Substitutions in a minibinder against a SnoaL-like protein

The target is a bacterial SnoaL-like domain-containing protein.

Target sequence: MPSHSRDLVQHAWKEFASHDADRIAAVFTEDAEWLAPPGNATALALDCPSHLIGRQAIARFLAEDFPRLFVRDVTVTFHGFHADGDRVVVEETMTATLADGKHYANDYCLVFHLRDGLIHRVREYLDTARGHHMIFGSTA

Starting binder sequence: MKLTAKEKLLKFFEEYPEFKDRFFRILEDNGGEVDGEIFFKDKDGDLIVIRVKIDKDGDVEYFEVEKFKR

Predicted structure:
């Protein structure tokens, strides 16, 4: 059911944007996990884990923690939604203004694993060197 | 519903002319096409999110808006 899984992830992405923890949590299984690269700059800057366990932790991160670093001008440009069974791969570029006023831009590849019509696991891949440069690097 | 995606886009920027410059800068930066999710904050501090797809020929394939109260 590639088109069904793709549609589910596209709808979930809309809920991620809501900044509403209950709406976000509702698209995940209770025991869902989000796995971002260990030591990634976003997690370090926010003092958050890179491995989020449980839908409440995921929802809190997306609704409350993410906006503390990416404070305005958030834009996501999608380059692909590729489904195969219960897996969906999303390619995207995100730009934003950081809390310190600097411009952020990075490229992401996210692999979603679905279970019973809900997201059970997200594996996030990104350019970690660019992330560190953009978040912690100087403009000089 | 008589509104096309293009008419929805035009109506949105009539209502929120202050978001126009940023939107068209994003479109220009992406070479005149975009498949995107773009966040705006209105005067009351509410989050407005648009979901938009404009193809390389400039045709608006879809345009949807949702407002989330803070």
């Amino acid at each position: 059911m590639p088109s069904h899984s793709r549609d589910l992830v596209q709808h979930a992405w809309k809920e991620f944007a809501s900044h509403d923890a209950d709406r976000i949590a509702a698209v995940f299984t209770e025991d869902a996990e989000w796995l971002a690269p260990p030591g990634n700059a976003t997690a370090l800057a926010l003092d958050c884990p890179s491995h989020l366990i449980g839908r409440q932790a995921i929802a809190r991160f997306l609704a409350e923690d993410f906006p503390r670093l990416f404070v305005r001008d958030v834009t996501v440009t999608f380059h692909g939604f590729h489904a195969d069974g219960d897996r969906v791969v999303v390619e995207e570029t995100m730009t934003a203004t950081l809390a310190d006023g600097k411009h952020y831009a990075n490229d992401y590849c996210l692999v979603f694993h679905l279970r019973d019509g809900l997201i059970h696991r997200v594996r996030e891949y990104l350019d970690t060197a660019r992330g560190h440069h953009m978040i912690f690097g100087s403009t000089a | 519903m008589k509104l096309t995606a293009k008419e929805k886009l035009l109506k949105f920027f009539e209502e929120y002319p202050e978001f126009k410059d940023r939107f068209f800068r994003i479109l220009e930066d992406n070479g005149g096409e975009v498949d995107g999710e773009i966040f705006f904050k209105d005067k009351d501090g509410d989050l407005i999110v648009i979901r938009v797809k404009i193809d390389k020929d400039g045709d608006v394939e879809y345009f949807e808006v949702e407002k989330f109260k803070r």

All structures and binding outcomes described here are computed predictions, not measurements.

Problem 1. What does G36W, in the binder's first strand, do to the starting design?

Solution. Predicted affinity decreases sharply. The glycine lightly touches target V76, T77 and F78, whereas the mutant cannot be placed reliably. There is probably too little room for tryptophan beside this target strand.

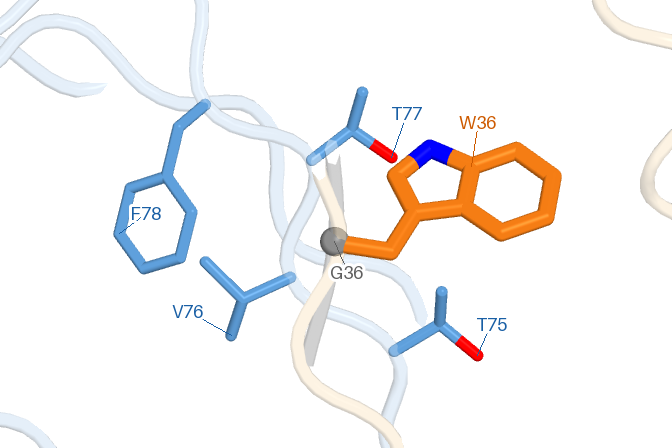
Binder G36W is overlaid on the earlier pose, with the old side chain gray, the new one orange and target T75 to F78 blue. Dashes in these pictures mark polar contacts in a single prediction; the discussion ignores those that don't recur across predictions.

Problem 2. How does the binder fare with K41Y in its first strand and R51D in its second?

Solution. The pair is predicted to impair binding severely. K41 grazes target V71 and R51 rests against target F78, but the mutant has no dependable pose. Both substitutions remove positive charge, and their effects cannot be separated.

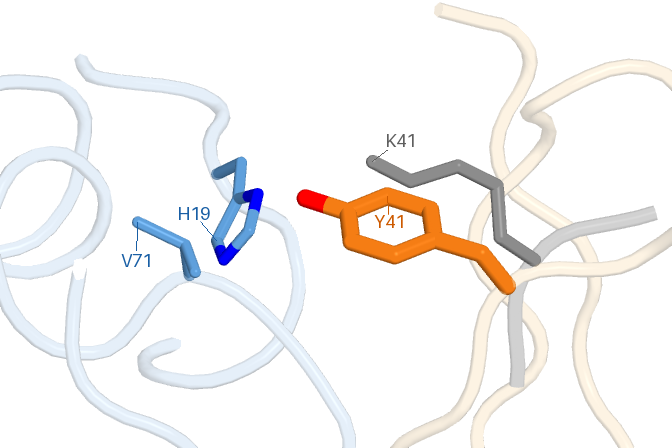
Binder K41Y is overlaid on the earlier pose near target H19 and V71.

Problem 3. What follows from E66R in the binder's third strand?

Solution. It is predicted to diminish binding greatly. E66 forms a salt bridge with target R23, and the mutant finds no convincing placement. Arginine likely turns that attraction into repulsion.

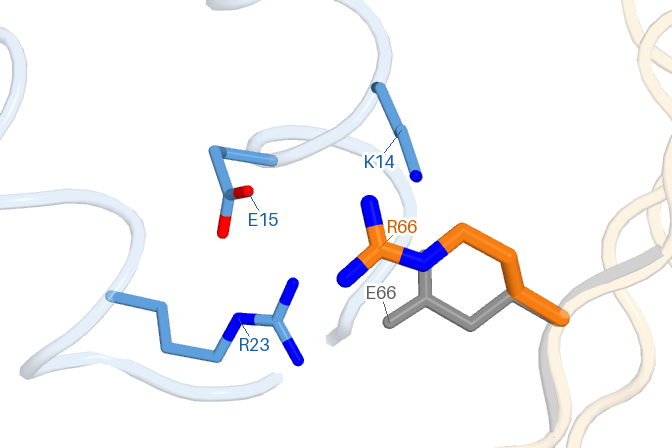
Binder E66R is overlaid on the earlier pose near target K14, E15 and R23.

Problem 4. What happens with I26V, in the binder's second helix, plus E66K?

Solution. Predicted affinity decreases. The binder adopts a different pose, where V26 keeps the contact with target T75 but K66 has no steady partner. Losing the bridge to target R23 is the likelier cause, given the previous mutant.

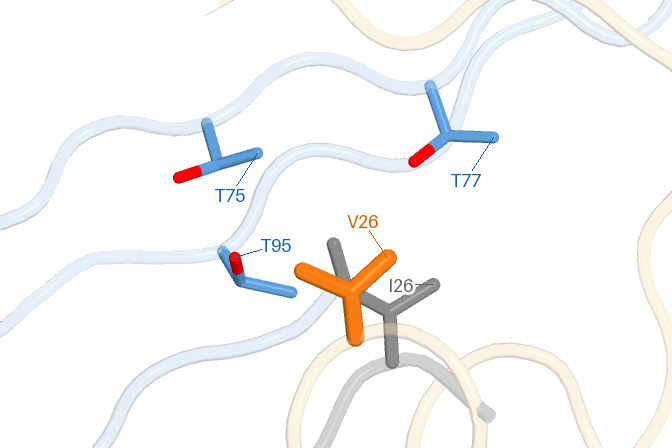
Binder I26V appears near target T75, T77 and T95, with the old binder overlaid on the new pose.

Problem 5. How does I26N behave alongside D35H in the binder's first strand?

Solution. Together they are predicted to impair binding badly. I26 lies against target T75, while D35 contacts target F78 and shares a backbone hydrogen bond with it. The mutant's placement is too uncertain to show which substitution matters.

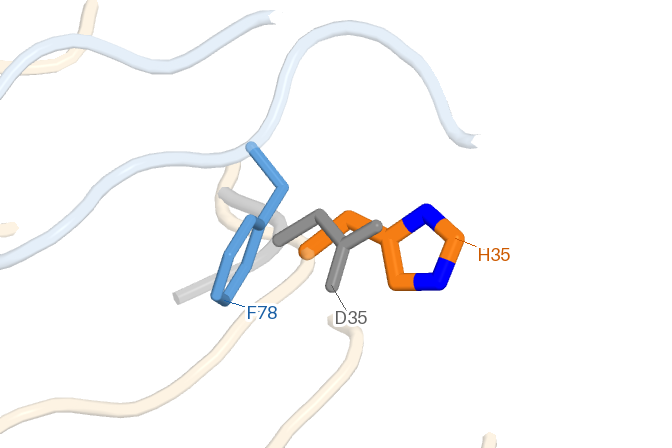
Binder D35H is overlaid on the earlier pose beside target F78.

Problem 6. What is the effect of binder substitutions D35N and R51S?

Solution. Predicted affinity decreases steeply. Both original residues lean on target F78, but N35 only grazes it and S51 has no stable contact. The pose shifts, and although binder F68 reaches target K14, hydrogen bonds disappear from binder R22 to the target's D73 and V74 backbone and from binder E37 to target W13.

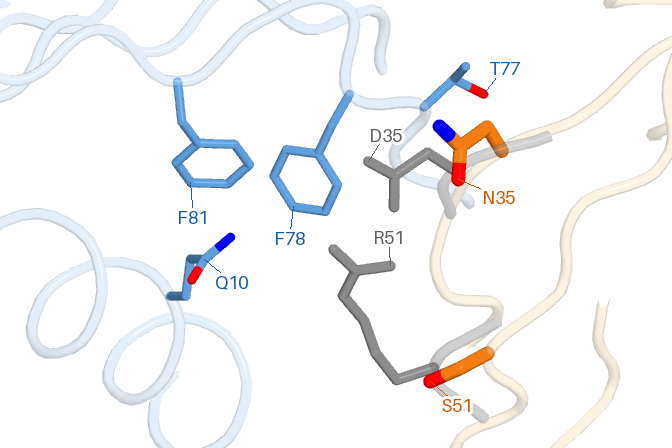
Binder D35N and R51S appear with target Q10, T77, F78 and F81.

Problem 7. What does F39Q do in the binder's first strand?

Solution. It is predicted to improve binding, and this mutant becomes the current lead. Glutamine keeps the backbone hydrogen bond and packing with target V74 but gives up target A17, and binder E37 loses its hydrogen bond to target W13. These contacts do not explain the gain, though a polar residue may suit this spot near target H19.

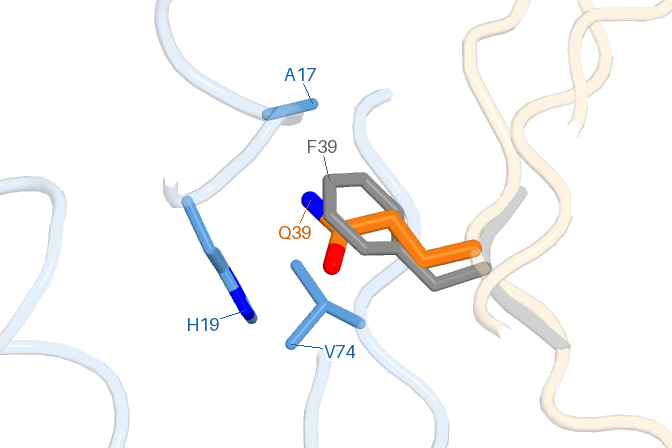
Binder F39Q appears with target A17, H19 and V74.

Problem 8. How does the current lead respond to D35M?

Solution. Its predicted affinity decreases. Methionine retains the contacts with target F78 and adds F81, while binder R51 reaches target K14. Losses elsewhere may outweigh this: binder R22, E37 and V49 give up contacts with target V74, F78 and A17, respectively.

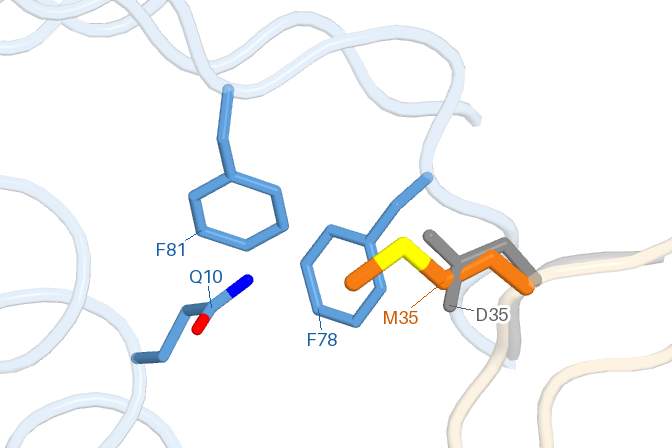
Binder D35M is shown beside target Q10, F78 and F81.

Problem 9. What does binder R51S do alone?

Solution. It is predicted to diminish binding. Arginine lies against target F78, whereas serine merely brushes target Q10 and K14. Binder L47 gains target S18, but that apparently cannot replace the long side chain's reach.

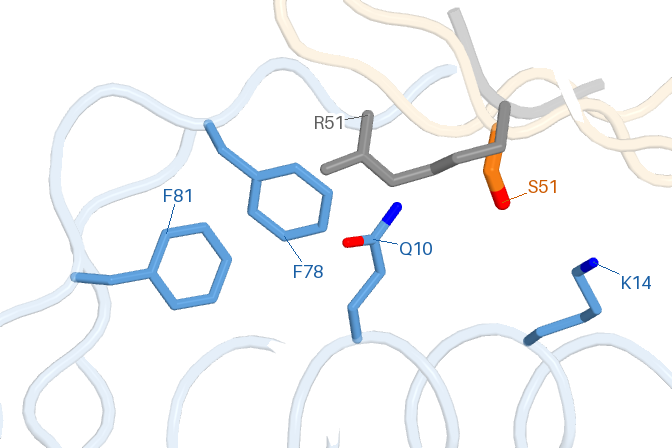
Binder R51S is shown with target Q10, K14, F78 and F81.

Problem 10. What about R22A in the binder's second helix with E37S in its first strand?

Solution. A large decrease in predicted affinity follows. Alanine loses the arginine's salt bridge to target D73 and its hydrogen bonds to target T75 and the D73 and V74 backbone. S37 keeps the backbone bond to target V76 and contact with F78, but leaves W13. Either loss could contribute.

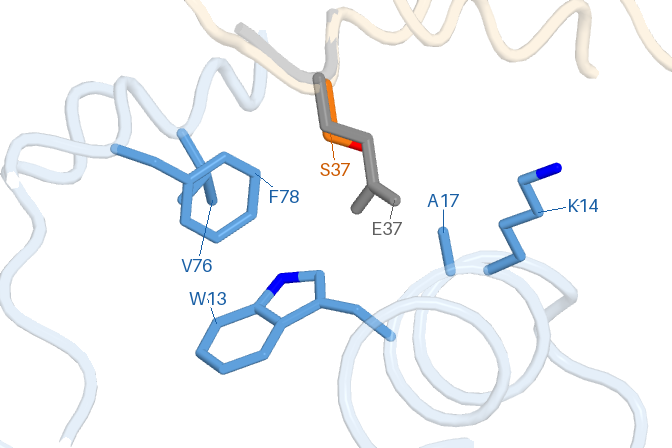
Binder E37S appears among target W13, K14, A17, V76 and F78.

Problem 11. How do the neighboring binder substitutions E37T and I38Q fare?

Solution. They are predicted to impair binding severely. E37 contacts target W13, V76 and F78, and I38 skims target V74 and T75. With no trustworthy pose for the mutant, the cause stays unresolved.

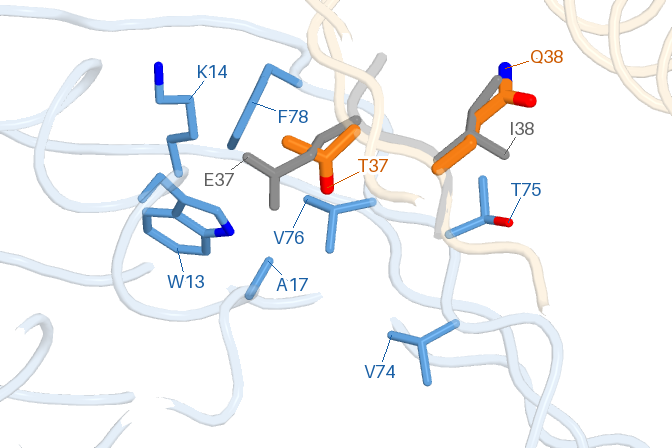
Binder E37T and I38Q appear near target W13, V74, T75, V76 and F78.

Problem 12. What happens when the binder carries E37I?

Solution. This is predicted to boost binding, and it joins F39Q in the current lead. Isoleucine keeps the backbone bond to target V76 and nestles against K14 as well as W13 and F78, a patch that plausibly favors a nonpolar side chain. Binder Q39 also gains a hydrogen bond to the target's A17 backbone, L47 a contact with target S18, and E64 a salt bridge to target K14.

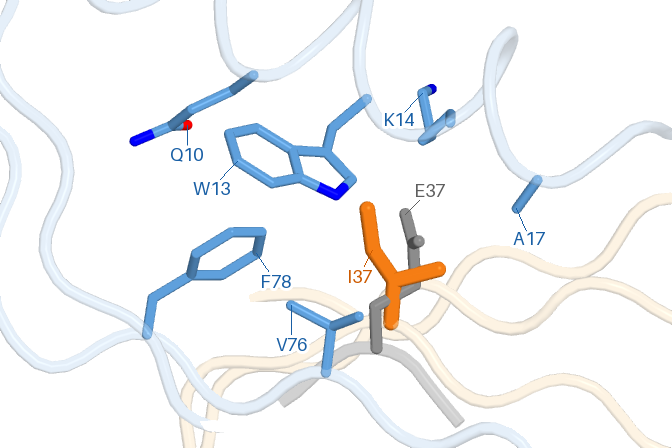
Binder E37I is shown among target W13, K14, V76 and F78.

Problem 13. What does G36A do to the current lead?

Solution. Predicted affinity is essentially unchanged, and the substitution is not kept. Like glycine, alanine just brushes target V76, T77 and F78, so a methyl group seems to fit, although binder Q39 loses its hydrogen bond to target A17.

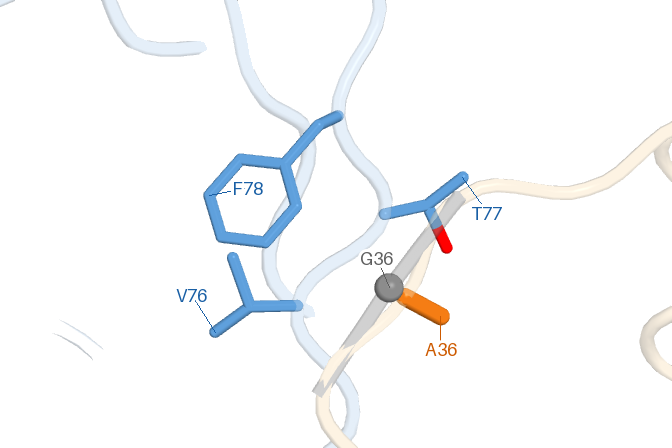
Binder G36A appears beside target V76, T77 and F78.

Problem 14. How does the binder fare with G36F and I37W?

Solution. Predicted affinity decreases greatly. F36 presses against target T77 and W37 keeps the isoleucine's partners. Binder I38 replaces I26 against target T75, E66 bridges to target K14, and Q39 stops packing against target A17. The two bulky rings may distort the fit.

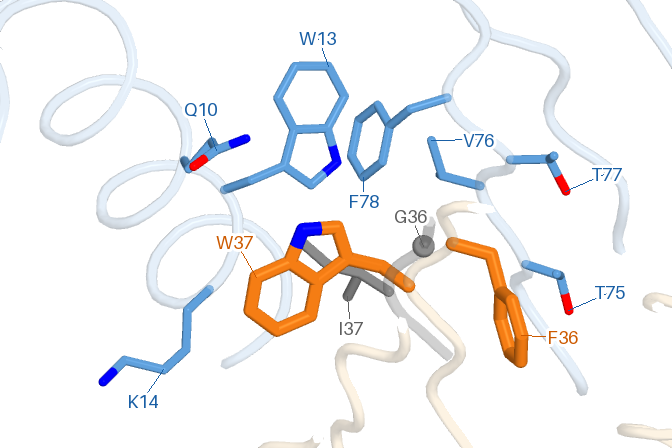
Binder G36F and I37W appear near target W13, K14, V76, T77 and F78.

Problem 15. What follows from E64D in the binder's third strand?

Solution. Binding is predicted to stay about the same, and the current lead retains E64. Both acids form the salt bridge with target K14, suggesting that side-chain length matters little here.

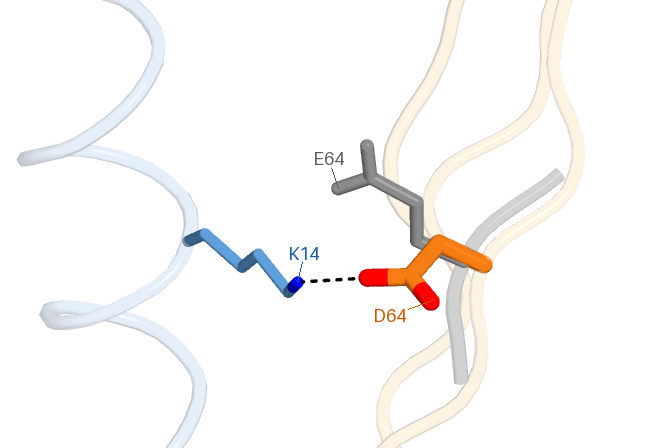
Binder E64D is shown with target K14.

Problem 16. What do G36A and Q39E do together in the binder?

Solution. Predicted affinity increases, and both enter the current lead. A36 still makes only light contact. E39 keeps target A17 and V74 as neighbors and adds packing and a hydrogen bond with target H19, while its hydrogen bond to A17 and binder L47's contact with H19 lapse. Since G36A alone is neutral, glutamate probably supplies the gain.

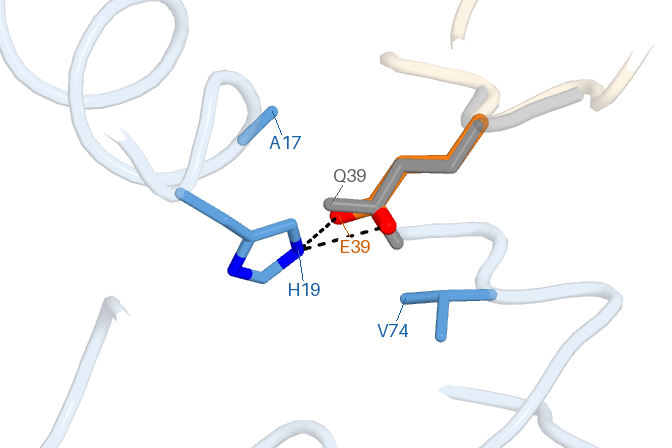
Binder Q39E appears with target A17, H19 and V74.

Problem 17. How does the current lead respond to I37F?

Solution. The substitution is predicted to diminish binding sharply. Phenylalanine keeps the same partners, but binder R22 loses its hydrogen bond to target V74, E39 leaves target A17, and L47 leaves target S18. The larger ring may push neighboring contacts apart.

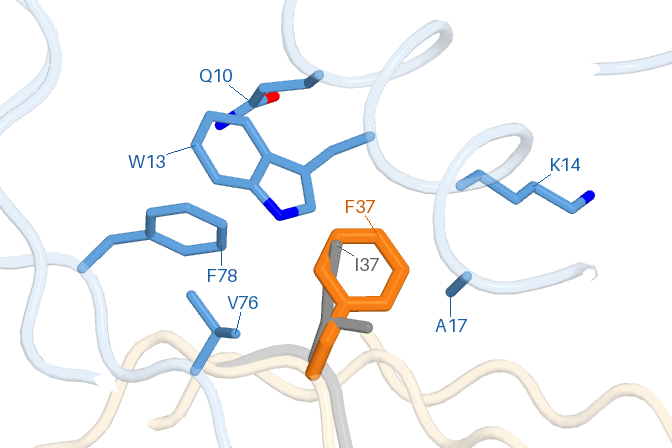
Binder I37F is shown among target W13, K14, A17, V76 and F78.

Problem 18. What is the effect of binder substitutions I26L and E39V?

Solution. They are predicted to impair binding. L26 still meets target T75, while V39 holds target V74 but loses A17 and H19. Binder L47 and R51 regain target H19 and F78, respectively. The missing hydrogen bond to H19 is a plausible cause, though neither substitution is tested alone.

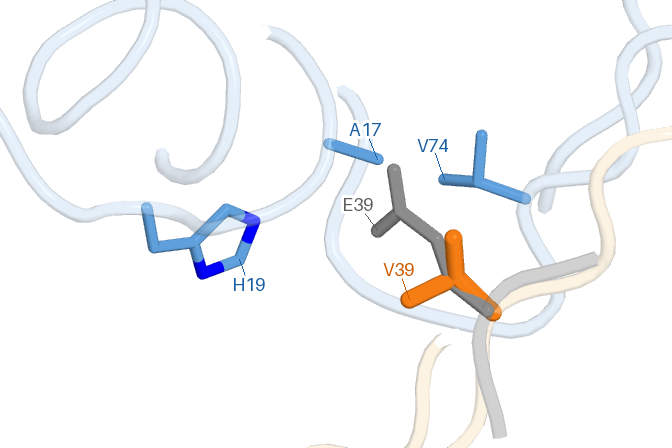
Binder E39V appears beside target A17, H19 and V74.

The best design overall is mutant 16, carrying G36A, E37I and F39E relative to the start, with far higher predicted affinity.

Final binder sequence: MKLTAKEKLLKFFEEYPEFKDRFFRILEDNGGEVDAIIEFKDKDGDLIVIRVKIDKDGDVEYFEVEKFKR

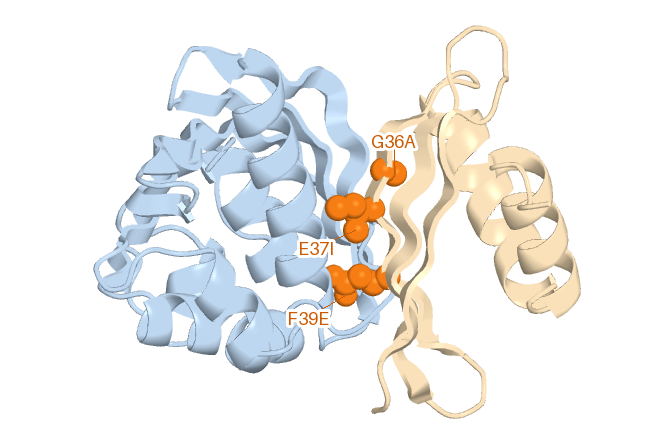
The final complex shows the target in pale blue, the binder in pale orange and the side chains that differ from the start as orange spheres.

The predictions favor a binder strand whose positions 35, 37 and 39 pair through backbone hydrogen bonds with target F78, V76 and V74. Aspartate fares best of the residues tried at 35, and position 36 suits glycine or alanine. Position 37 favors a medium-sized nonpolar side chain, isoleucine, against target W13, K14 and F78. Position 39 favors a polar one, especially glutamate reaching target H19.

Around that strand, the favored binder keeps R22 bonded to target D73, V74 and T75, I26 against T75, and a long arginine at 51. Acids at binder 64 and 66 pair with target K14 and R23, while binder L47, V49 and F68 cover target A17, S18 and R23. The predictions argue against aromatic residues at binder 36 or 37, positive charge at 66, and a short side chain at 51.